Researcher: Start with a leucine, the one in the target's Asp-Leu-Tyr-Gly stretch. It lies in a helix and offers a binder a greasy side chain with exposed backbone close by. The target is a histidine phosphatase family protein from Rhodospirillales, and the sequence may be only one domain of it. The binder is a nanobody of 117 residues. Here are the two starting sequences.

Target: MSLSFLHRPLVFVRHGQTAWNATRLVMGQIDIPLDPTGEAQAAAAAAEVAALPVTSVWCSPLGRCRATAAALLALRPDLPLTVLDDLAERHWGIHQGGDDRLRPPRHHTPPEGESAAAFAERTLRALAAVDDAGLPVVVAHSGTFRVVLDLYGRDSDGPPVANGAPILLTVDGPKSVKHLHPKLQEGYAPDSNDPDL
Starting nanobody: EVQLVESGGGLVQPGGSLRLSCAASGGTISSSFVGWFRQAPGKEREFVAAIIVSDGDTAYADSVKGRFTISADNSKNTAYLQMNSLKPEDTAVYYCAKLSLSGGLDWGQGTLVTVSS

Predicted starting complex, target first:
Amino acid sequence: MSLSFLHRPLVFVRHGQTAWNATRLVMGQIDIPLDPTGEAQAAAAAAEVAALPVTSVWCSPLGRCRATAAALLALRPDLPLTVLDDLAERHWGIHQGGDDRLRPPRHHTPPEGESAAAFAERTLRALAAVDDAGLPVVVAHSGTFRVVLDLYGRDSDGPPVANGAPILLTVDGPKSVKHLHPKLQEGYAPDSNDPDL
Amino acid sequence: EVQLVESGGGLVQPGGSLRLSCAASGGTISSSFVGWFRQAPGKEREFVAAIIVSDGDTAYADSVKGRFTISADNSKNTAYLQMNSLKPEDTAVYYCAKLSLSGGLDWGQGTLVTVSS
């Protein structure tokens, strides 16, 4: 296993919106498809990511992530796709399908679900299995990104990462994908206060 | 539940070396992420180095790569940070952390490293 995203950059994309995001229902591993907003978000993310020097796509097995990745692959059919089961969202047990505002804190183990530690450990395994020396794309979930923030030593208890917004993960933290633009060609000065999350 | 205690900090000259230790109790460091972080006064806490203890995979912040080495000893339930070629900008409180059973990270209380002539 390797901590490759802490050593070299990757592009992270949270799946597009689902109806259960819009109505505040807990999905976990219930396989809810993208809604029309989510499809538009996936198409916009695909257009943005396709222009980057990305070299592979690594995806959660859940359909909302596969649909988001499929939008990119339609523009970049050259990219290999790998589905990693361990990229799936946390299993929230009996709380899946329930009101998100009534969900217990993340440290609570939902009955019939995953502990926070078990979820974090398999997420770490999945991220370490991303074996690409180029620029991989990871399509996954809000829970996945909270584990990423934990590995950076950052506060992971804030609002969820935005649906469909590509984020460049570097050793120094999450950045705007705009950091991949040629600086010298445009006279670009990097924004030191742009954490892009 | 898990308690982490850092030690080995102190005052050192530029170019010097220190070895930090992070002793765990109430739980094990095996099979999990263990990291070192640092916080200089008035700045955000930043990543320094990490290890997946079960397979020995490591990562380093660019600012310390080639100078710092993270390691772990499961038999002592302890992680280490060997810091060589220290610079004044390495001055910070150094924290160790591991994946928590309750999610997020369990943090130590920190050990101060001061690099000054």
């Amino acid at each position: 296993m390797s901590l490759s995203f802490l050593h070299r950059p990757l592009v992270f994309v949270r799946h597009g919106q689902t109806a259960w995001n819009a109505t505040r229902l807990v999905m976990g591993q219930i396989d809810i498809p993208l809604d029309p907003t989510g499809e538009a978000q996936a198409a916009a993310a695909a257009a943005e990511v396709a222009a980057l020097p990305v070299t592979s796509v690594w995806c959660s097995p859940l359909g909302r992530c596969r649909a988001t990745a499929a939008a990119l692959l339609a523009l970049r059919p050259d990219l290999p796709l790998t589905v990693l089961d361990d990229l799936a969202e946390r299993h929230w047990g009996i709380h899946q399908g329930g009101d998100d505002r009534l969900r217990p804190p993340r440290h609570h183990t939902p009955p019939e679900g995953e502990s926070a530690a078990a979820f974090a450990e398999r997420t770490l395994r999945a991220l370490a299995a991303v074996d690409d020396a180029g620029l991989p794309v990871v399509v996954a979930h809000s829970g996945t990104f909270r584990v990423v923030l934990d590995l950076y030593g950052r506060d992971s208890d804030g609002p969820p990462v935005a649906n469909g917004a590509p984020i460049l993960l570097t050793v120094d933290g999450p950045k705007s994908v705009k950091h991949l633009h040629p600086k010298l060609q445009e006279g670009y000065a990097p924004d030191s206060n742009d954490p892009d999350l | 539940e898990v308690q982490l205690v850092e030690s080995g900090g102190g005052l050192v000259q530029p170019g010097g070396s220190l070895r930090l230790s992070c002793a765990a109790s109430g739980g094990t460091i095996s099979s999990s992420f263990v990291g070192w972080f640092r916080q200089a006064p008035g700045k955000e806490r930043e990543f320094v180095a990490a290890i997946i203890v079960s397979d020995g995979d490591t990562a380093y912040a660019d600012s310390v790569k080639g100078r710092f080495t993270i390691s772990a000893d499961n038999s002592k339930n302890t992680a280490y940070l060997q810091m060589n070629s220290l610079k004044p900008e390495d001055t910070a409180v150094y924290y160790c952390a591991k994946l928590s059973l309750s999610g997020g990270l369990d943090w130590g209380q920190g050990t101060l490293v001061t690099v000054s002539s």

How does the starting design meet that leucine, and how far can the answers be trusted?

Modeller: Numbering runs sequentially along each chain, so the leucine is target L151. Binder F33, in CDR1, packs against it. Nearby, CDR2 covers the target's first residues: I52 rests on L3 and L124, while the side chains of D55 and D57 hydrogen-bond to the backbone of M1 and S2. In CDR3, L99 sits on A120, L105 lies against D150, and the backbone of G104 hydrogen-bonds to D150. Framework residues F37, F47 and W107 add further packing. Treat everything here as likely but unverified: a structural model predicts both the structures and the effects, and nothing has been measured.

Researcher: The first step is F33W, a larger aromatic facing L151. What happens?

Modeller: The predicted effect is strongly negative, so the starting design remains the reference. F33 packs on L151, but with W33 the model no longer places the nanobody with confidence, so there are no new contacts to read. Tryptophan keeps the aromatic character, so its extra bulk is the likelier problem.

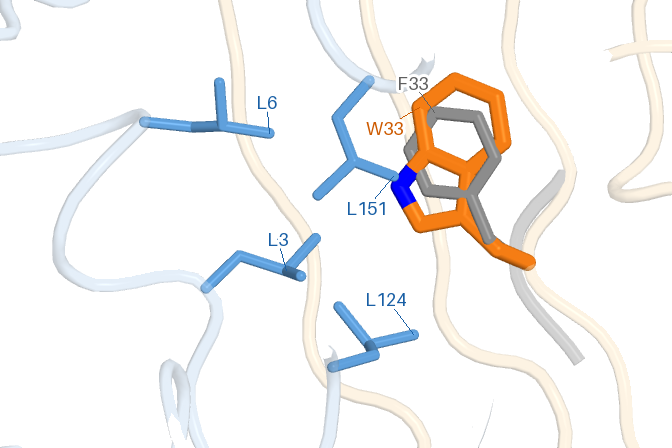
F33W laid onto the earlier design's pose, with the old side chain in gray, the new one in orange and target residues L3, L6, L124 and L151 in blue. The close-ups each come from a single predicted structure, whose polar contacts are dashed; only those that persist from model to model count as bonds in the text.

Researcher: Same position, different aromatic: F33Y. How does that compare with the reference?

Modeller: Positive, by a clear margin, and Y33 becomes part of the reference. Where F33 packs on L151 alone, Y33 packs on L3, L6, L124 and L151, and its side chain hydrogen-bonds to the backbone of L151. Elsewhere, the backbone of T58 gains a hydrogen bond to H7, and A59 now packs on H7. A plausible reason is that tyrosine keeps the aromatic ring and adds a polar hydroxyl.

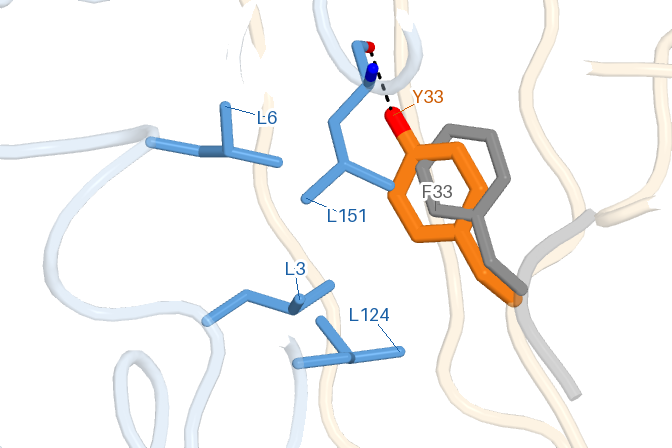
F33Y beside target residues L3, L6, L124 and L151.

Researcher: The next step pairs Y33G in CDR1 with D55N in CDR2. What is the outcome?

Modeller: A large negative effect is predicted, and the reference stands. Y33 supplies the four-leucine packing and the bond to L151, while the D55 side chain hydrogen-bonds to the backbone of M1. The model settles on no reliable placement for the double variant. Glycine has no side chain to fill the leucine pocket, which probably hurts, but asparagine's loss of charge could contribute too. The pair doesn't separate them.

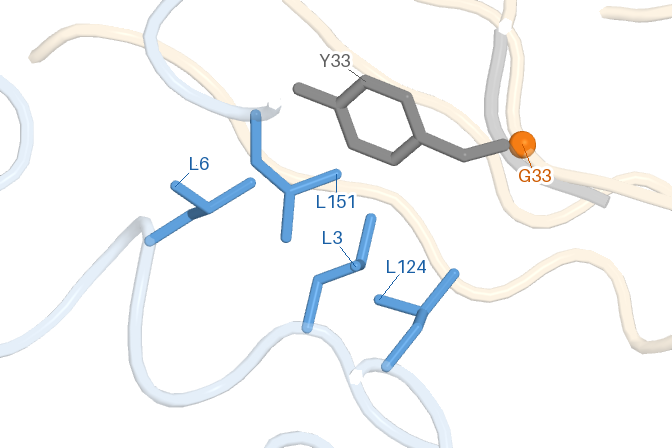
Y33G laid onto the earlier design's pose, with target residues L3, L6, L124 and L151.

Researcher: And I52P, in CDR2?

Modeller: Strongly negative; the reference is unchanged. In the reference, I52 packs on M1, L3 and L124, joining the greasy patch that Y33 also uses. With P52, the predicted placement loses its certainty. Proline is nonpolar as well, so the inference is that its rigid ring disturbs the loop's backbone.

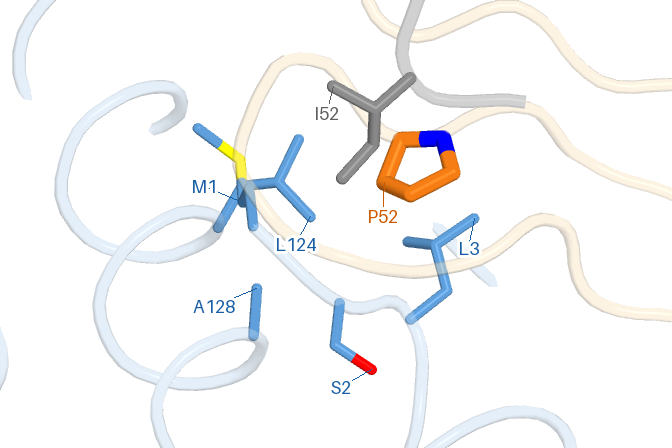
I52P laid onto the earlier design's pose, with target residues M1, S2, L3, L124 and A128.

Researcher: Now two neighbours in CDR2 change together, D57R and T58M. What do they do?

Modeller: The predicted effect is negative, and large, so neither is kept. D57 packs on S2, and its side chain hydrogen-bonds to the backbone of L3; the backbone of T58 hydrogen-bonds to H7. No dependable pose emerges for R57 and M58. Arginine reverses the charge at 57, a likely source of trouble, though methionine's extra length at 58 may matter as well.

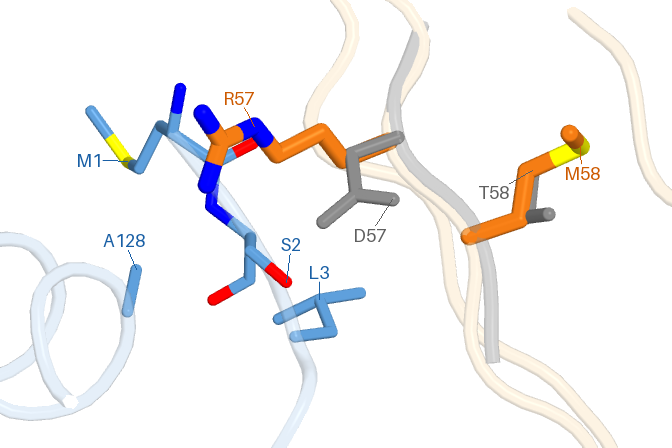
D57R and T58M laid onto the earlier design's pose, with target residues M1, S2, L3 and A128.

Researcher: Moving to CDR3, what about G103Q?

Modeller: This substitution comes out strongly negative, and the reference holds. G103 makes only light contact with A116 and A117, two small residues on a target helix. Once glutamine is there, the model can't position the binder convincingly. The likely issue is a long polar side chain where there was none, beside two alanines.

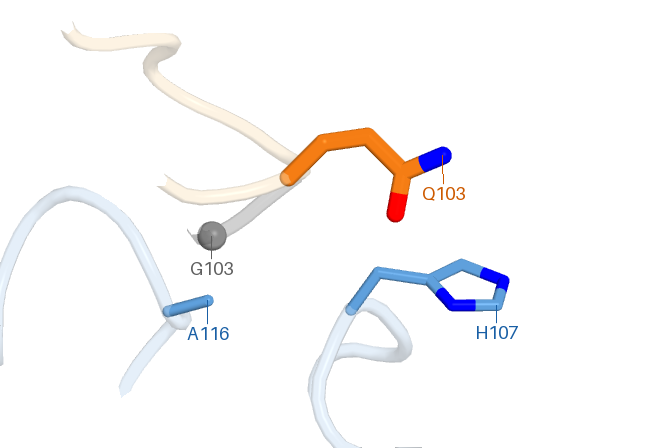
G103Q beside target residues H107 and A116.

Researcher: Next, S102I together with G104A, also in CDR3. Better or worse?

Modeller: Worse, with a strongly negative predicted effect; the reference carries on. S102 lightly touches R106, H107 and A116, and the backbone of G104 hydrogen-bonds to D150. Neither set of contacts can be traced in the variant, whose placement is uncertain. Both substitutions add bulk, which may be poorly tolerated here, but the step can't say which one does the damage.

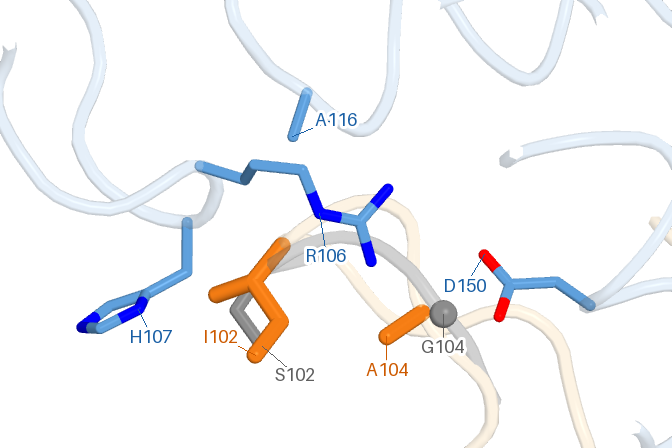
S102I and G104A beside target residues R106, H107, A116 and D150.

Researcher: Then D57Y in CDR2 with L101M in CDR3?

Modeller: Again a large negative effect, and the reference is kept. D57 provides its packing on S2 and its side-chain bond to the backbone of L3, whereas L101 only grazes A117. The model has little confidence in any placement of the pair. Tyrosine removes the negative charge and adds a large ring, so it is the easier suspect, but this step alone doesn't prove it.

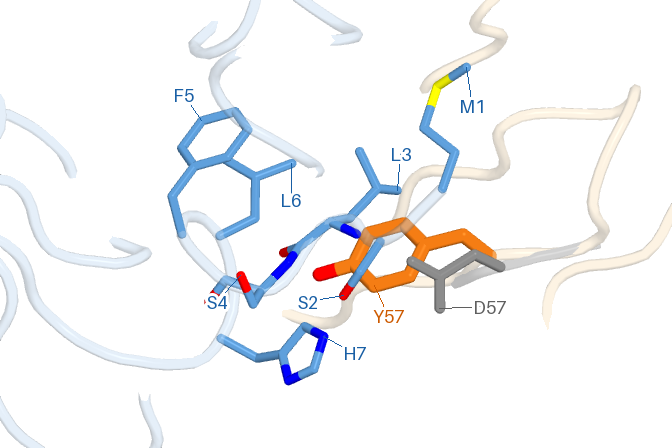
D57Y laid onto the earlier design's pose, with target residues M1, S2, L3, S4, F5, L6 and H7.

Researcher: What if D57N comes with L99F?

Modeller: That pair is also strongly negative in prediction, leaving the reference in place. D57 plays the role just described, and L99 packs on A120. With N57 and F99, the interface can't be modelled with confidence. Asparagine gives up the charge and phenylalanine is bulkier than leucine; either change could be responsible.

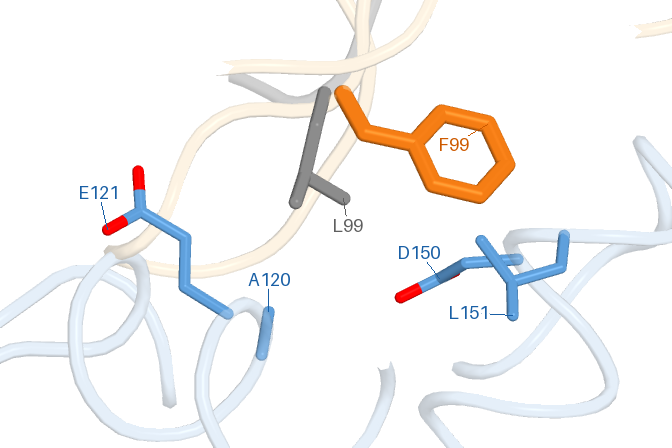
L99F laid onto the earlier design's pose, with target residues A120, E121, D150 and L151.

Researcher: L101I is a subtle substitution in CDR3, one isomer for another. Does it register?

Modeller: It does: the predicted effect is negative, clearly but less severely than in the other unfavorable steps so far. The reference keeps L101. Both leucine and isoleucine touch A117 only lightly, so the contacts don't explain the difference.

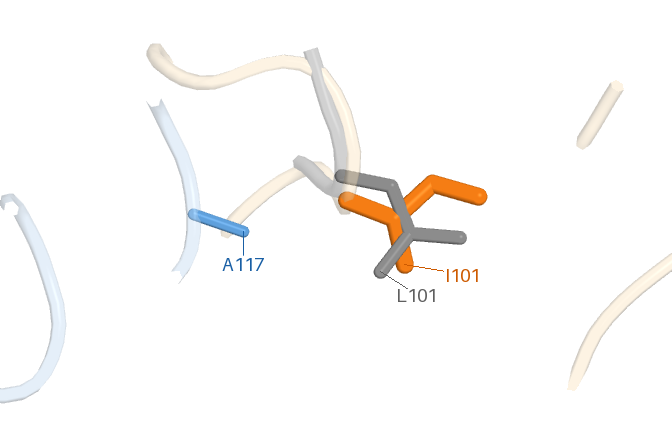
L101I beside target residue A117.

Researcher: Take D57Y by itself, with L101 left alone.

Modeller: Strongly negative on its own, so D57 stays in the reference. The packing on S2 and the side-chain bond to the backbone of L3 have no reliable replacement, because Y57 leaves the pose unresolved. This shows that D57Y is enough to cause a large loss without L101M. The missing charge is a reasonable explanation, with tyrosine's size a possible addition.

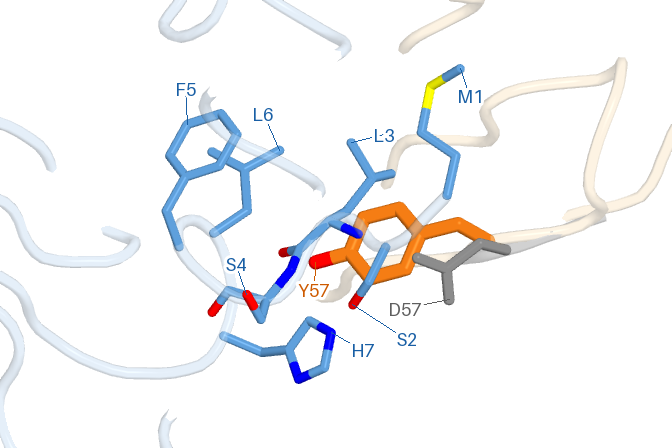
D57Y alone, laid onto the earlier design's pose, with target residues M1, S2, L3, S4, F5, L6 and H7.

Researcher: And D57N by itself, which barely changes the size?

Modeller: The effect is negative here too, and just as large in kind; the reference doesn't move. D57 loses its place against S2 and L3 in any pose the model would trust. Asparagine is similar in size and still polar, so this step points to the negative charge as the feature that matters. It also means that the earlier pair with L99F says little about L99.

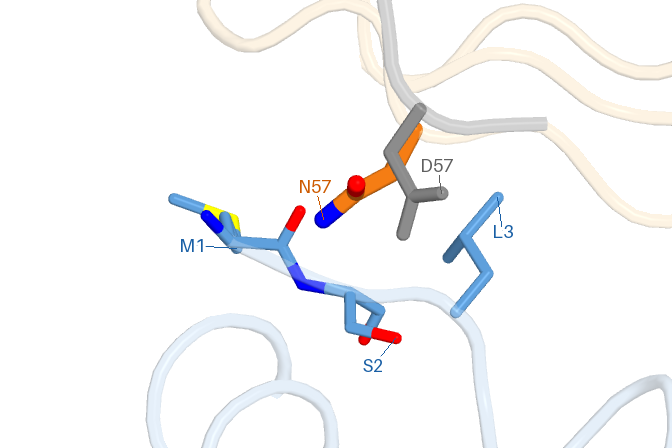
D57N alone, laid onto the earlier design's pose, with target residues M1, S2 and L3.

Researcher: D57V with L99E puts a greasy residue at 57 and a charged one at 99. What is predicted?

Modeller: A strongly negative effect, with the reference retained. Valine can't make D57's side-chain hydrogen bond to the backbone of L3, and glutamate puts a charge where L99 packs on A120. The model offers no firm pose. Both substitutions look unfavorable on polarity, but their shares can't be divided.

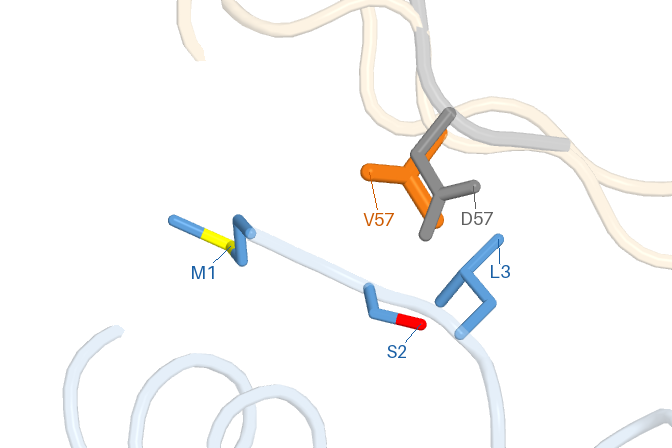
D57V laid onto the earlier design's pose, with target residues M1, S2 and L3.

Researcher: Back in CDR3, S102T and L105M come together. How do they fare?

Modeller: The predicted effect is strongly positive, and both enter the reference. T102 still only brushes H107 and A116, without the light touch on R106, and M105 packs on D150 as L105 did. Elsewhere, the backbone of R45 gains a hydrogen bond to R154, and the backbone of Y60 takes up the bond to H7 that T58 had made. Less helpfully, E46 now lies near D172, a like charge. These modest changes don't fully account for so large a gain, and the credit belongs to the pair.

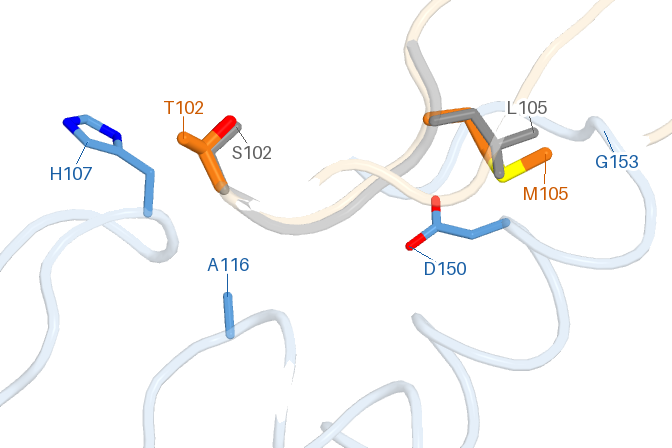
S102T and L105M beside target residues H107, A116, D150 and G153.

Researcher: With that reference, T58L in CDR2?

Modeller: Negative, clearly though not drastically; T58 remains. Threonine and leucine both touch L3 and H7 lightly. The variant gains a hydrogen bond from the D57 side chain to the backbone of S2 but loses the one from the Y60 backbone to H7. Leucine's larger, nonpolar side chain may unsettle this edge.

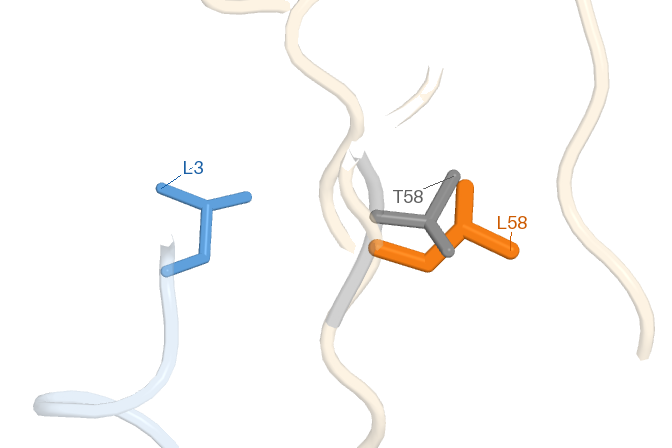
T58L beside target residue L3.

Researcher: Now Y33L with T58V?

Modeller: Strongly negative, so the reference is untouched. Y33 packs on L3, L6, L124 and L151 and bonds through its side chain to the backbone of L151; T58 has only light contacts. The variant's placement is too uncertain to interpret. Leucine is greasy but lacks both ring and hydroxyl, a probable cause, although T58V may contribute.

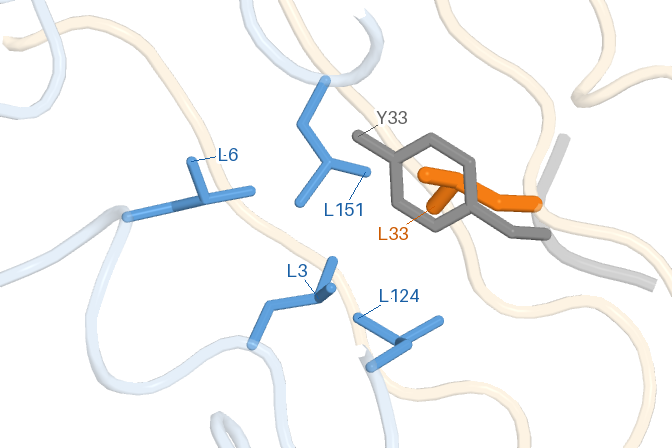
Y33L beside target residues L3, L6, L124 and L151.

Researcher: And Y33L with T102V?

Modeller: The prediction is strongly negative once more, and Y33 and T102 both stay. Y33's contacts are those just given, while T102 merely brushes H107 and A116. No trustworthy pose is found. Losing tyrosine's ring and hydroxyl fits this result as well, but Y33L has never been tested alone.

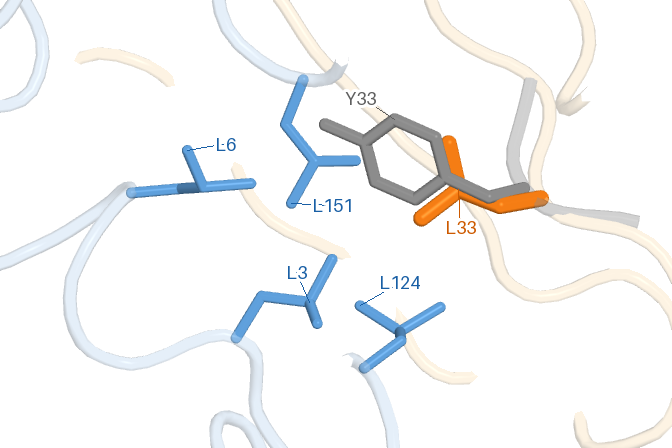
Y33L, from the step with T102V, beside target residues L3, L6, L124 and L151.

Researcher: Which design is the overall best?

Modeller: The one carrying F33Y, S102T and L105M, with a strongly positive predicted effect relative to the start and a confidently modelled interface.

Final nanobody: EVQLVESGGGLVQPGGSLRLSCAASGGTISSSYVGWFRQAPGKEREFVAAIIVSDGDTAYADSVKGRFTISADNSKNTAYLQMNSLKPEDTAVYYCAKLSLTGGMDWGQGTLVTVSS

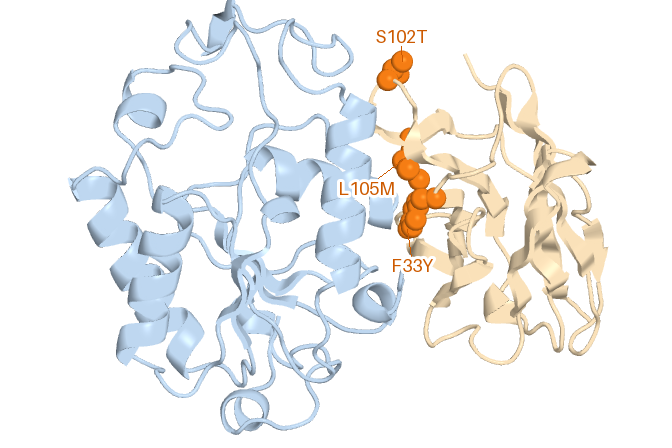
The whole final complex, with the target in pale blue, the binder in pale orange and the side chains of F33Y, S102T and L105M as orange spheres.

Researcher: So what does this target want from a binder?

Modeller: The predictions favor tyrosine at 33: an aromatic ring for L3, L6, L124 and L151, plus a hydroxyl for the L151 backbone. Tryptophan is disfavored alone; glycine and leucine fail only in company. At 57 they favor aspartate, since asparagine and tyrosine each fail alone, and arginine and valine fail in pairs. A negative charge facing the backbone of the target's first residues is the common thread. D55 bonds to M1 there too, but its one substitution came with Y33G, so its importance is less certain.

Isoleucine suits 52, and proline should be avoided. Threonine is preferred to leucine at 58. In CDR3, keep glycine at 103 and leucine at 101; glycine at 104 is a cautious choice, tested only alongside S102I. Threonine at 102 and methionine at 105 are favored as a pair. L99 fits against A120, but its substitutions never came alone. F37, F47 and W107 also pack on the target, though no step tests them. Above all, avoid bulk at G103 and loss of charge at D57.